# Mutating a nanobody against a helical repeat protein

The site on this pentatricopeptide repeat-containing protein from Rosales posed a mixed chemical problem. Its helices presented aromatic and aliphatic side chains alongside lysines and acidic residues, so a nanobody had to cover greasy surface while accommodating charges of both signs.

Target sequence: MESNGRRPTSFIYSILVHTCGVENRIQDAVDAFKEMESRGVETDATVYNALISAFCKVDKLESVYRVLNEMESKGLSPNSRTYNIILNGLIDQGMKDKAFSVFRRMIKVCEPDADTYTMMIKMFFERDKLDMALKVWKYMKMK

Starting nanobody: EVQLVESGGGVVQPGGSLRLSCVASRITVSDNLMAWYRQTPGNQRDWLATIFPDGNTYYADSVKGRFTVSRDNAKNTVYLQMNSLRPEDTALYYCRDRTNSYWGQGTLVTVSS

The predicted pose of the binder on its target:
């Protein structure tokens, strides 16, 4: 714990949360996030993305949804990086219907990037869902 | 009614190259999503590569960088250029279009020393 004369920023906490997540230390990642909150450090999307990434790595998708909802409740709009982390986690676990549901949520709140469209299109081809892959492609072309 | 005829398969050594062709009838390849798949005995058909009407291409991770899908609209033909072939690429290869569920007879690729 740092001295009274210097307070860590949300960026510092995002690094701590990310590091714990990479090391599969999810409780330590949660504890770092809670410490940030207890110290009055203002939360931002970067720290939330690190926490979401940590939960995705340990396959705690219900916790991912809770964090996403908390971000929105605090007025922090999830961005394309946030959704790409979630989509990649769902696709890696074979949860294709949920991945498409999250993609539909994403397009209402932010702009998918090229990585988003590539992930979704490849997922539908791998599942032999040509009609769905075409639907995603058509949506991409309309933008 | 739609007919897709694959050709170009054969026996090749590891590290070698082959180009597969898929000649289409009753559809225009440039107006359709066209894809390549492969199948080994006892397994499902695996998607490999797709070319969309706008020319965008997508690849499975297992073949990205080694395989290239392309088309010749004048010949109504889709191609799969396969480079750096490995023994695990041994399979029956199929092309497919969005407008039907037919699979041609396929073309056999064998990669062995």
């Amino acid at each position: 714990m740092e001295s009274n004369g210097r307070r860590p920023t949300s960026f510092i906490y995002s690094i701590l949360v990310h590091t714990c997540g990479v090391e599969n230390r999810i409780q330590d990642a949660v504890d770092a996030f809670k410490e940030m909150e207890s110290r009055g450090v203002e939360t931002d999307a970067t720290v939330y993305n690190a926490l979401i990434s940590a939960f995705c790595k340990v396959d705690k998708l219900e916790s991912v949804y809770r964090v996403l909802n908390e971000m929105e409740s605090k007025g922090l709009s999830p961005n394309s990086r946030t959704y790409n982390i979630i989509l990649n986690g769902l696709i890696d676990q074979g949860m294709k219907d949920k991945a498409f549901s999250v993609f539909r949520r994403m397009i209402k709140v932010c702009e998918p990037d090229a990585d988003t469209y590539t992930m979704m299109i490849k997922m539908f081809f791998e599942r032999d869902k040509l009609d769905m892959a075409l639907k995603v492609w058509k949506y991409m072309k309309m933008k | 009614e739609v007919q897709l005829v694959e050709s170009g398969g054969g026996v090749v050594q590891p590290g070698g190259s082959l180009r597969l062709s898929c000649v289409a009838s009753r559809i225009t390849v440039s107006d359709n999503l066209m894809a390549w798949y492969r199948q080994t005995p006892g397994n499902q058909r695996d998607w490999l590569a797709t070319i969309f009407p706008d020319g965008n291409t997508y690849y499975a991770d297992s073949v990205k960088g080694r395989f290239t899908v392309s088309r010749d609209n004048a010949k109504n033909t889709v191609y799969l250029q396969m480079n750096s072939l490995r023994p695990e690429d041994t399979a029956l290869y199929y092309c497919r279009d969005r407008t039907n569920s037919y699979w041609g007879q396929g073309t056999l690729v064998t990669v062995s020393s």

Every structure and binding outcome described here was computed, and none was measured. Residues are numbered sequentially along each chain, without an antibody numbering scheme.

In the starting model, the nanobody's Leu33, Trp47, Thr50 and Phe52 surrounded the target's Phe125. Its CDR2 loop also reached the target's Trp137, while Asp54, Asp61 and Arg96 formed salt bridges to the target. Each candidate carried one mutation and was compared with the parent, meaning the best design up to that point.

## Tyr58His

Tyr58His, in CDR2, was predicted to impair binding severely. The tyrosine had rested against the target's Thr118 and Ile121, whereas the histidine candidate could not be placed on the target with confidence. A smaller, more polar ring probably covered that patch less well.

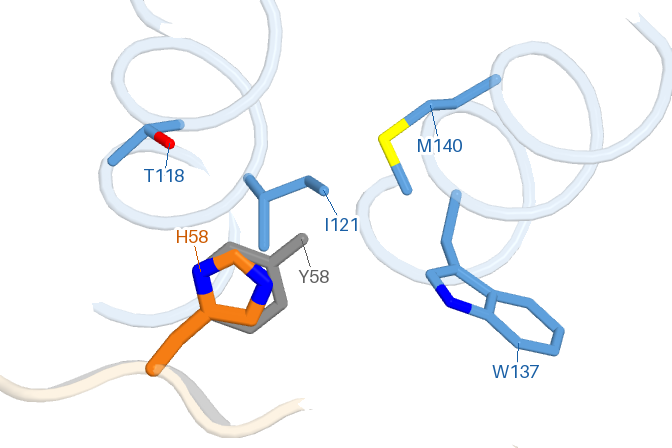
Tyr58His overlaid on the parent's pose near target Thr118, Ile121 and Trp137, with the old side chain gray, the new one orange and target residues blue. In every panel, a dashed line is a polar contact in that particular model; the description keeps to bonds found in a majority of the models.

## Tyr58Ser

A large loss of binding was also predicted for Tyr58Ser, which gave no reliable complex. Serine kept a hydroxyl but lacked the ring that had lain against the target's Thr118 and Ile121, suggesting that a hydroxyl alone was insufficient.

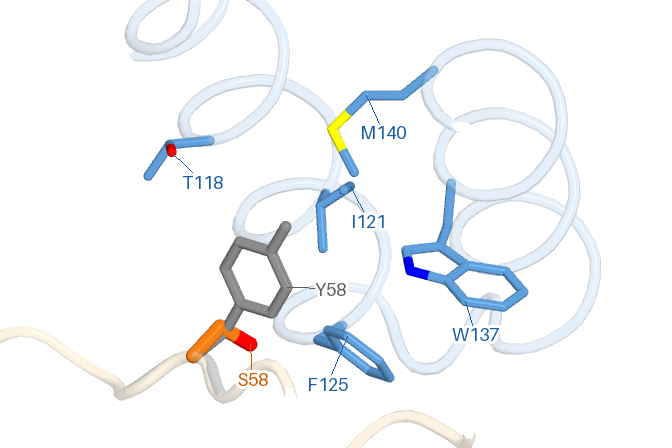
Tyr58Ser overlaid on the parent's pose near target Thr118, Ile121 and Phe125.

## Asp54Met

Asp54Met, also in CDR2, was predicted to impair binding greatly. The aspartate had touched both Trp137 and Lys141 of the target, hydrogen-bonding to the first and forming a salt bridge with the second. Methionine offered bulk without charge, which may explain why the binding mode became uncertain.

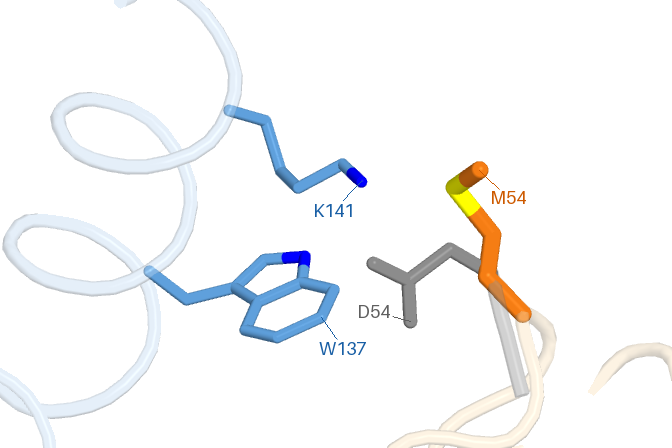
Asp54Met beside target Trp137 and Lys141.

## Pro53Arg

For Pro53Arg, the prediction was sharply impaired binding. This CDR2 proline had leaned on the target's Trp137, and no dependable arrangement emerged with arginine. Exchanging a compact, rigid residue for a long, flexible cation may have disturbed both that contact and the loop's shape.

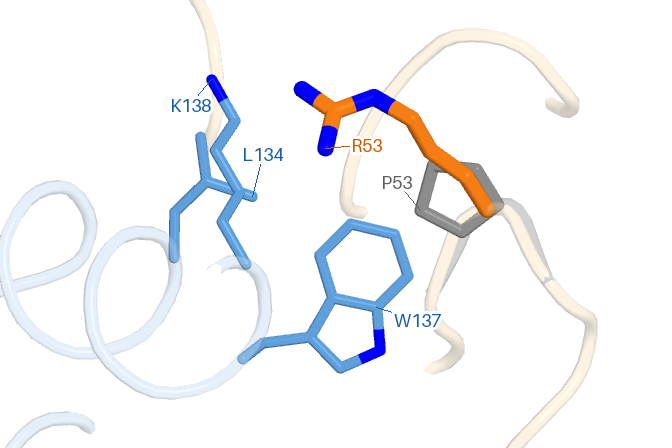
Pro53Arg overlaid on the parent's pose near target Leu134, Trp137 and Lys138.

## Asp54Ser

Asp54Ser was predicted to impair binding heavily, and its placement was unreliable. Serine can form hydrogen bonds, but it could not reproduce the aspartate's salt bridge to the target's Lys141. Being small and polar was apparently not enough.

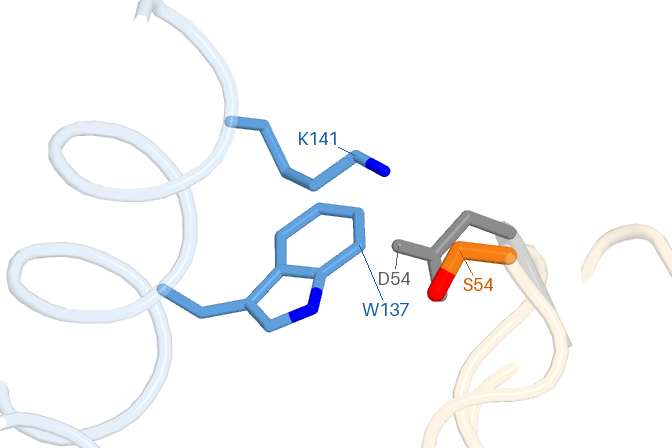
Asp54Ser beside target Trp137 and Lys141.

## Tyr58Thr

With Tyr58Thr, binding was predicted to be greatly impaired, and no trustworthy complex resulted. Threonine had a methyl group more than serine but still fell well short of tyrosine's reach toward the target's Thr118 and Ile121. Together, the replacements here suggested a need for a broad, largely nonpolar ring.

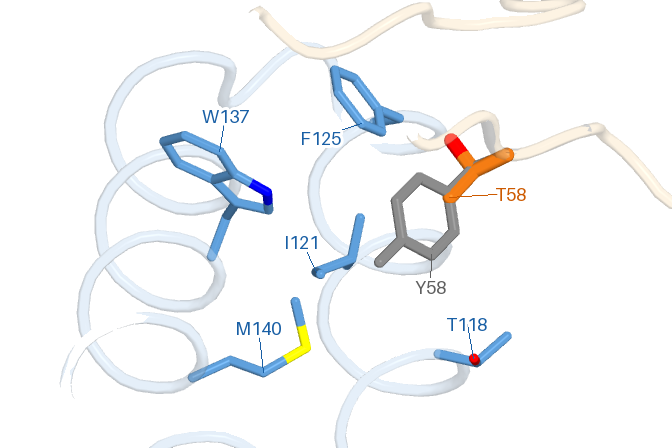
Tyr58Thr overlaid on the parent's pose near target Thr118, Ile121 and Phe125.

## Asp54Arg

Asp54Arg was predicted to impair binding severely and left the nanobody's position in doubt. It put a positive charge where a negative one had paired with the target's Lys141. Repulsion was plausible, but neutral replacements had fared badly too, so loss of the carboxylate was the simplest shared explanation.

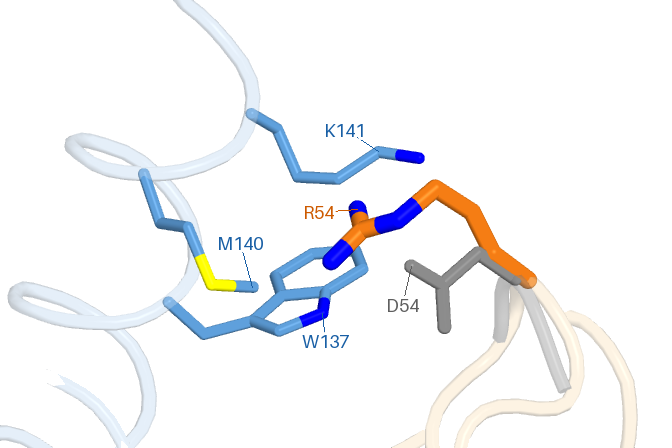
Asp54Arg overlaid on the parent's pose near target Trp137, Met140 and Lys141.

## Asn100Gln

Asn100Gln, in CDR3, was predicted to improve binding. Neither amide made a lasting contact with the target, and the gains appeared elsewhere. The nanobody's Leu33 now touched the target's Leu130, and its Arg98 settled against the target's Asp131 in a salt bridge. The extra methylene may have shifted the loop, although the contacts did not reveal how. This candidate became the parent.

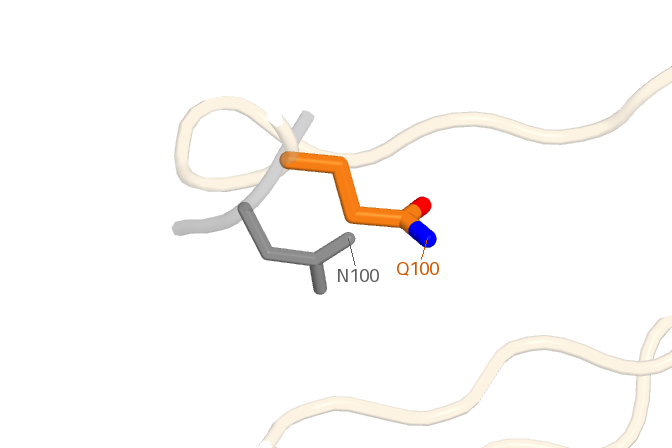
Asn100Gln, with no target residue near enough to be drawn.

## Thr50Phe

Thr50Phe, in CDR2, was predicted to impair binding substantially. Threonine had fitted against the target's Phe125, but the phenylalanine candidate had no well-supported binding mode. With other nanobody side chains already around Phe125, there was probably too little room for an added ring.

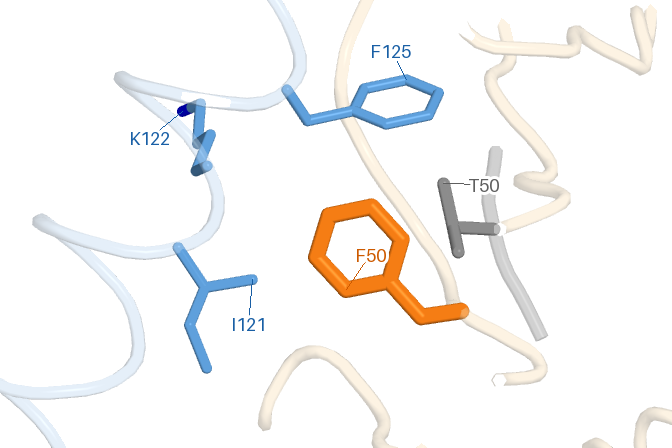
Thr50Phe near target Ile121, Lys122 and Phe125.

## Leu33Phe

Binding was predicted to improve with Leu33Phe, in CDR1. In the parent, leucine had contacted the target's Phe125, Leu130 and Leu134, and phenylalanine kept the same partners. Its broader surface presumably filled this hydrophobic patch more fully.

The gain came despite losses elsewhere. The nanobody's framework Tyr37 gave up a hydrogen bond to the target's Asp128, and Arg98 no longer lay snugly against Asp131, though their salt bridge survived. The new parent carried Leu33Phe/Asn100Gln.

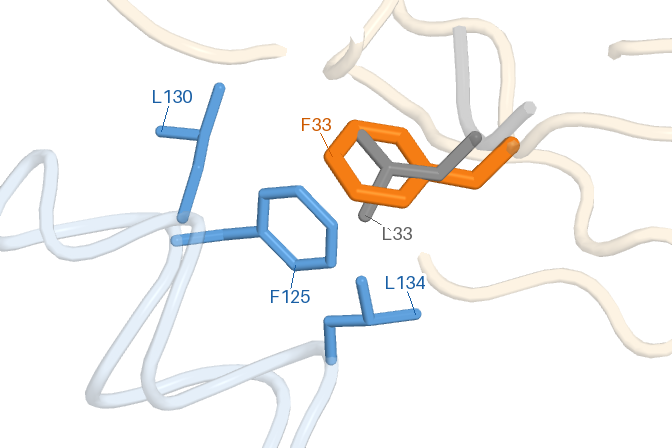
Leu33Phe among target Phe125, Leu130 and Leu134.

## Tyr59Ala

Tyr59Ala, in CDR2, was predicted to leave binding essentially unchanged. Both tyrosine and alanine only grazed the target's Lys122, so this ring seemed to contribute little, unlike that of neighbouring Tyr58. The parent was retained.

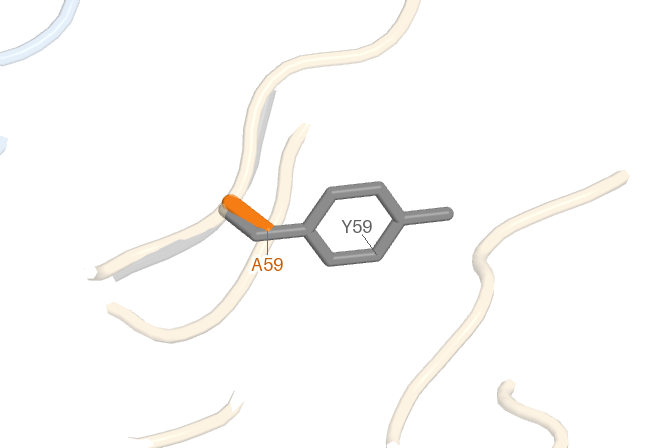
Tyr59Ala, with no target residue within drawing range.

## Arg98Thr

Arg98Thr, in CDR3, was predicted to impair binding. Arginine had paired with the target's Asp131 while lying against Leu134, whereas threonine made no persistent contact. The short, neutral side chain apparently lacked both the reach and the charge for this position.

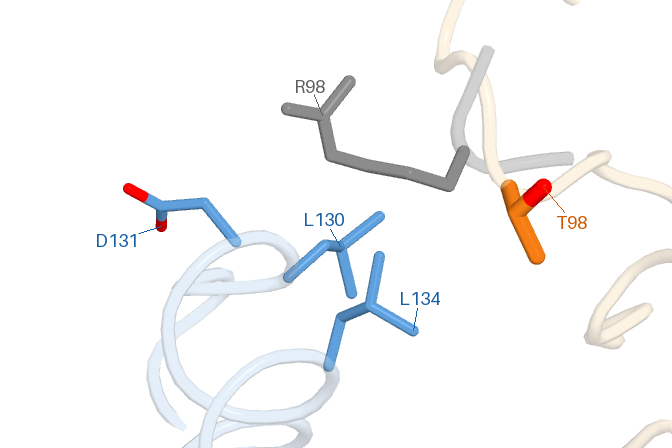
Arg98Thr near target Leu130, Asp131 and Leu134.

## Phe33Glu

A severe impairment of binding was predicted for Phe33Glu, and the complex could not be modelled confidently. A carboxylate replaced the ring that had nestled among the target's Phe125, Leu130 and Leu134. Burying a charge there would cost hydration without supplying an ionic partner, a likely reason for the result.

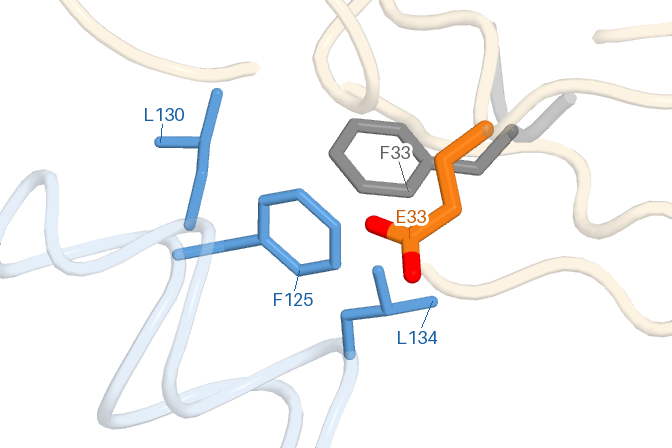
Phe33Glu overlaid on the parent's pose near target Phe125, Leu130 and Leu134.

## Phe52Tyr

Phe52Tyr, in CDR2, was predicted to impair binding greatly. Phenylalanine had sat among the target's Ile121, Phe125, Leu134 and Trp137, but tyrosine yielded no convincing fit. Its added hydroxyl may have been crowded or left without a hydrogen-bond partner. Even a conservative substitution can be costly in nonpolar surroundings.

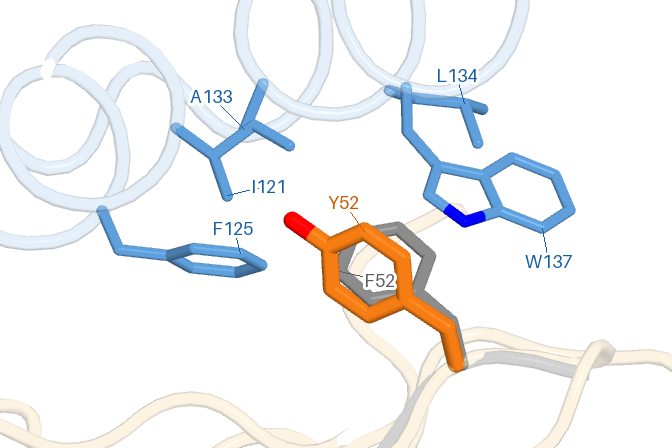
Phe52Tyr overlaid on the parent's pose near target Ile121, Phe125, Leu134 and Trp137.

## Asn56Phe

The CDR2 mutation Asn56Phe was predicted to impair binding. Asparagine had only brushed the target's Trp137 and Met140, while phenylalanine made firmer contact with Met140. The contacts did not explain the decline, but the candidate showed that added hydrophobic contact need not help.

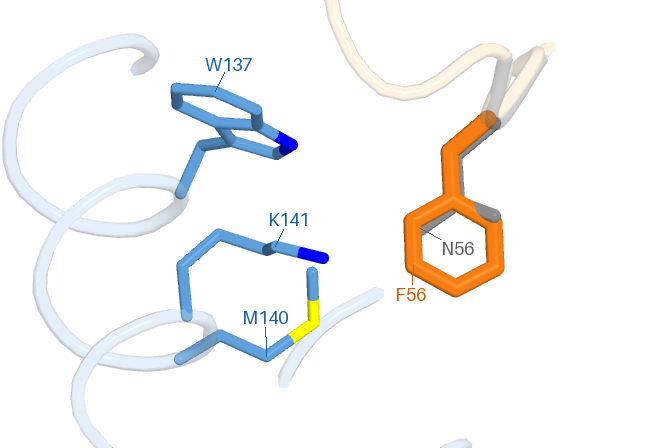
Asn56Phe near target Trp137, Met140 and Lys141.

## Arg98Leu

Arg98Leu was predicted to impair binding strongly. Leucine gave up the arginine's links to the target's Asp131 and Leu134 and lay against Phe125 and Leu130 instead. The nanobody's Phe33 lost those same partners and picked up Trp137, while its Phe52 lost Ile121. Beyond removing the salt bridge, as threonine had, leucine seemed to compete with Phe33 and unsettle the hydrophobic core.

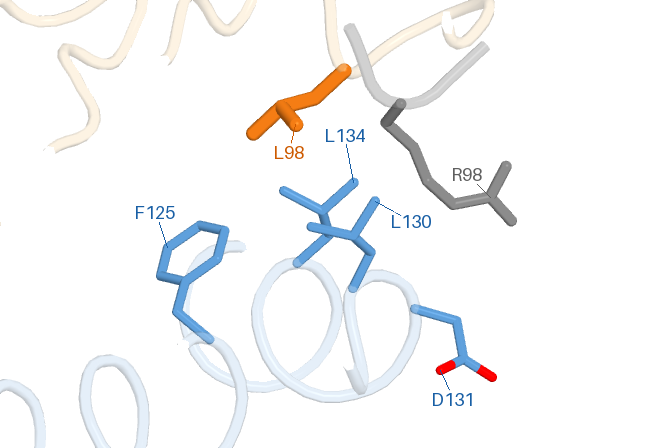
Arg98Leu near target Phe125, Leu130, Asp131 and Leu134.

## Tyr59Leu

No appreciable change in binding was predicted for Tyr59Leu. Like tyrosine and alanine, leucine made only glancing contact with the target's Lys122, consistent with a tolerant position at the rim. The parent stayed in place.

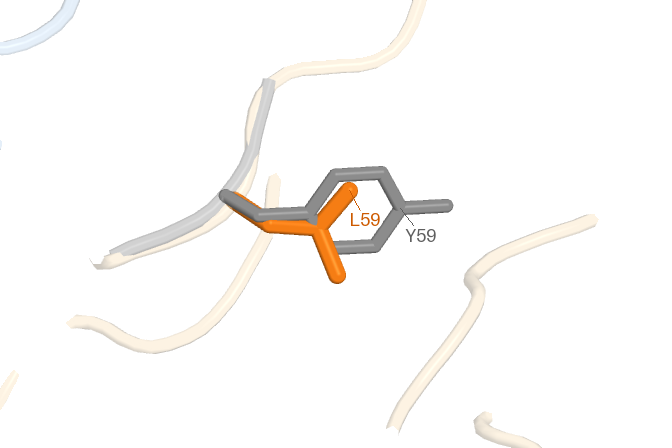
Tyr59Leu, with no target residue close enough to appear.

## The resulting design

The best design overall was Leu33Phe/Asn100Gln. It was predicted to bind far better than the starting nanobody, with moderate confidence in the modelled interface.

Final nanobody: EVQLVESGGGVVQPGGSLRLSCVASRITVSDNFMAWYRQTPGNQRDWLATIFPDGNTYYADSVKGRFTVSRDNAKNTVYLQMNSLRPEDTALYYCRDRTQSYWGQGTLVTVSS

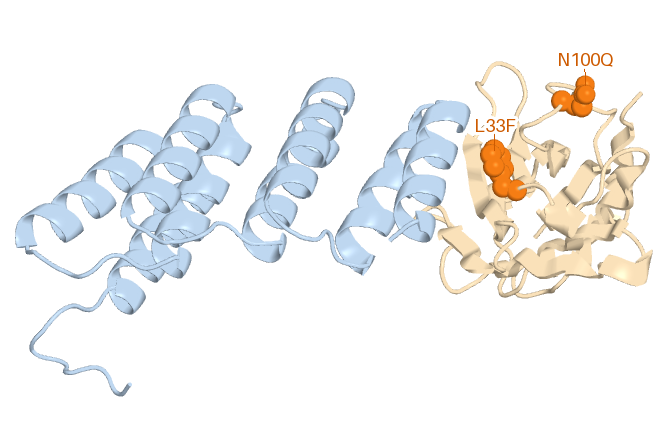
The whole final complex, with the target pale blue, the nanobody pale orange and the mutated side chains at positions 33 and 100 as orange spheres.

## What this target wants from a binder

The predictions favored close nonpolar coverage of the target's Ile121, Phe125, Leu130, Leu134 and Trp137. On the nanobody, that meant phenylalanine at 33 and 52, compact threonine at 50, proline at 53, and tyrosine at 58 against the target's Thr118 and Ile121. Framework Trp47 added to this coverage, though it was never varied.

Around that core, the models favored complementary charges: the nanobody's Asp54 toward the target's Lys141 and Trp137, and its Arg98 toward Asp131. Its Asp61 and Arg96 paired with the target's Lys122 and Asp128, respectively, but went untested. Glutamine was preferred at nanobody position 100, apparently indirectly, and position 59 tolerated both alanine and leucine.

The predictions argued against a charge at nanobody position 33 or 53, a hydroxyl on the ring at 52, a bulky ring at 50 or 56, a smaller polar residue at 58, and removal of the charge at 54 or 98.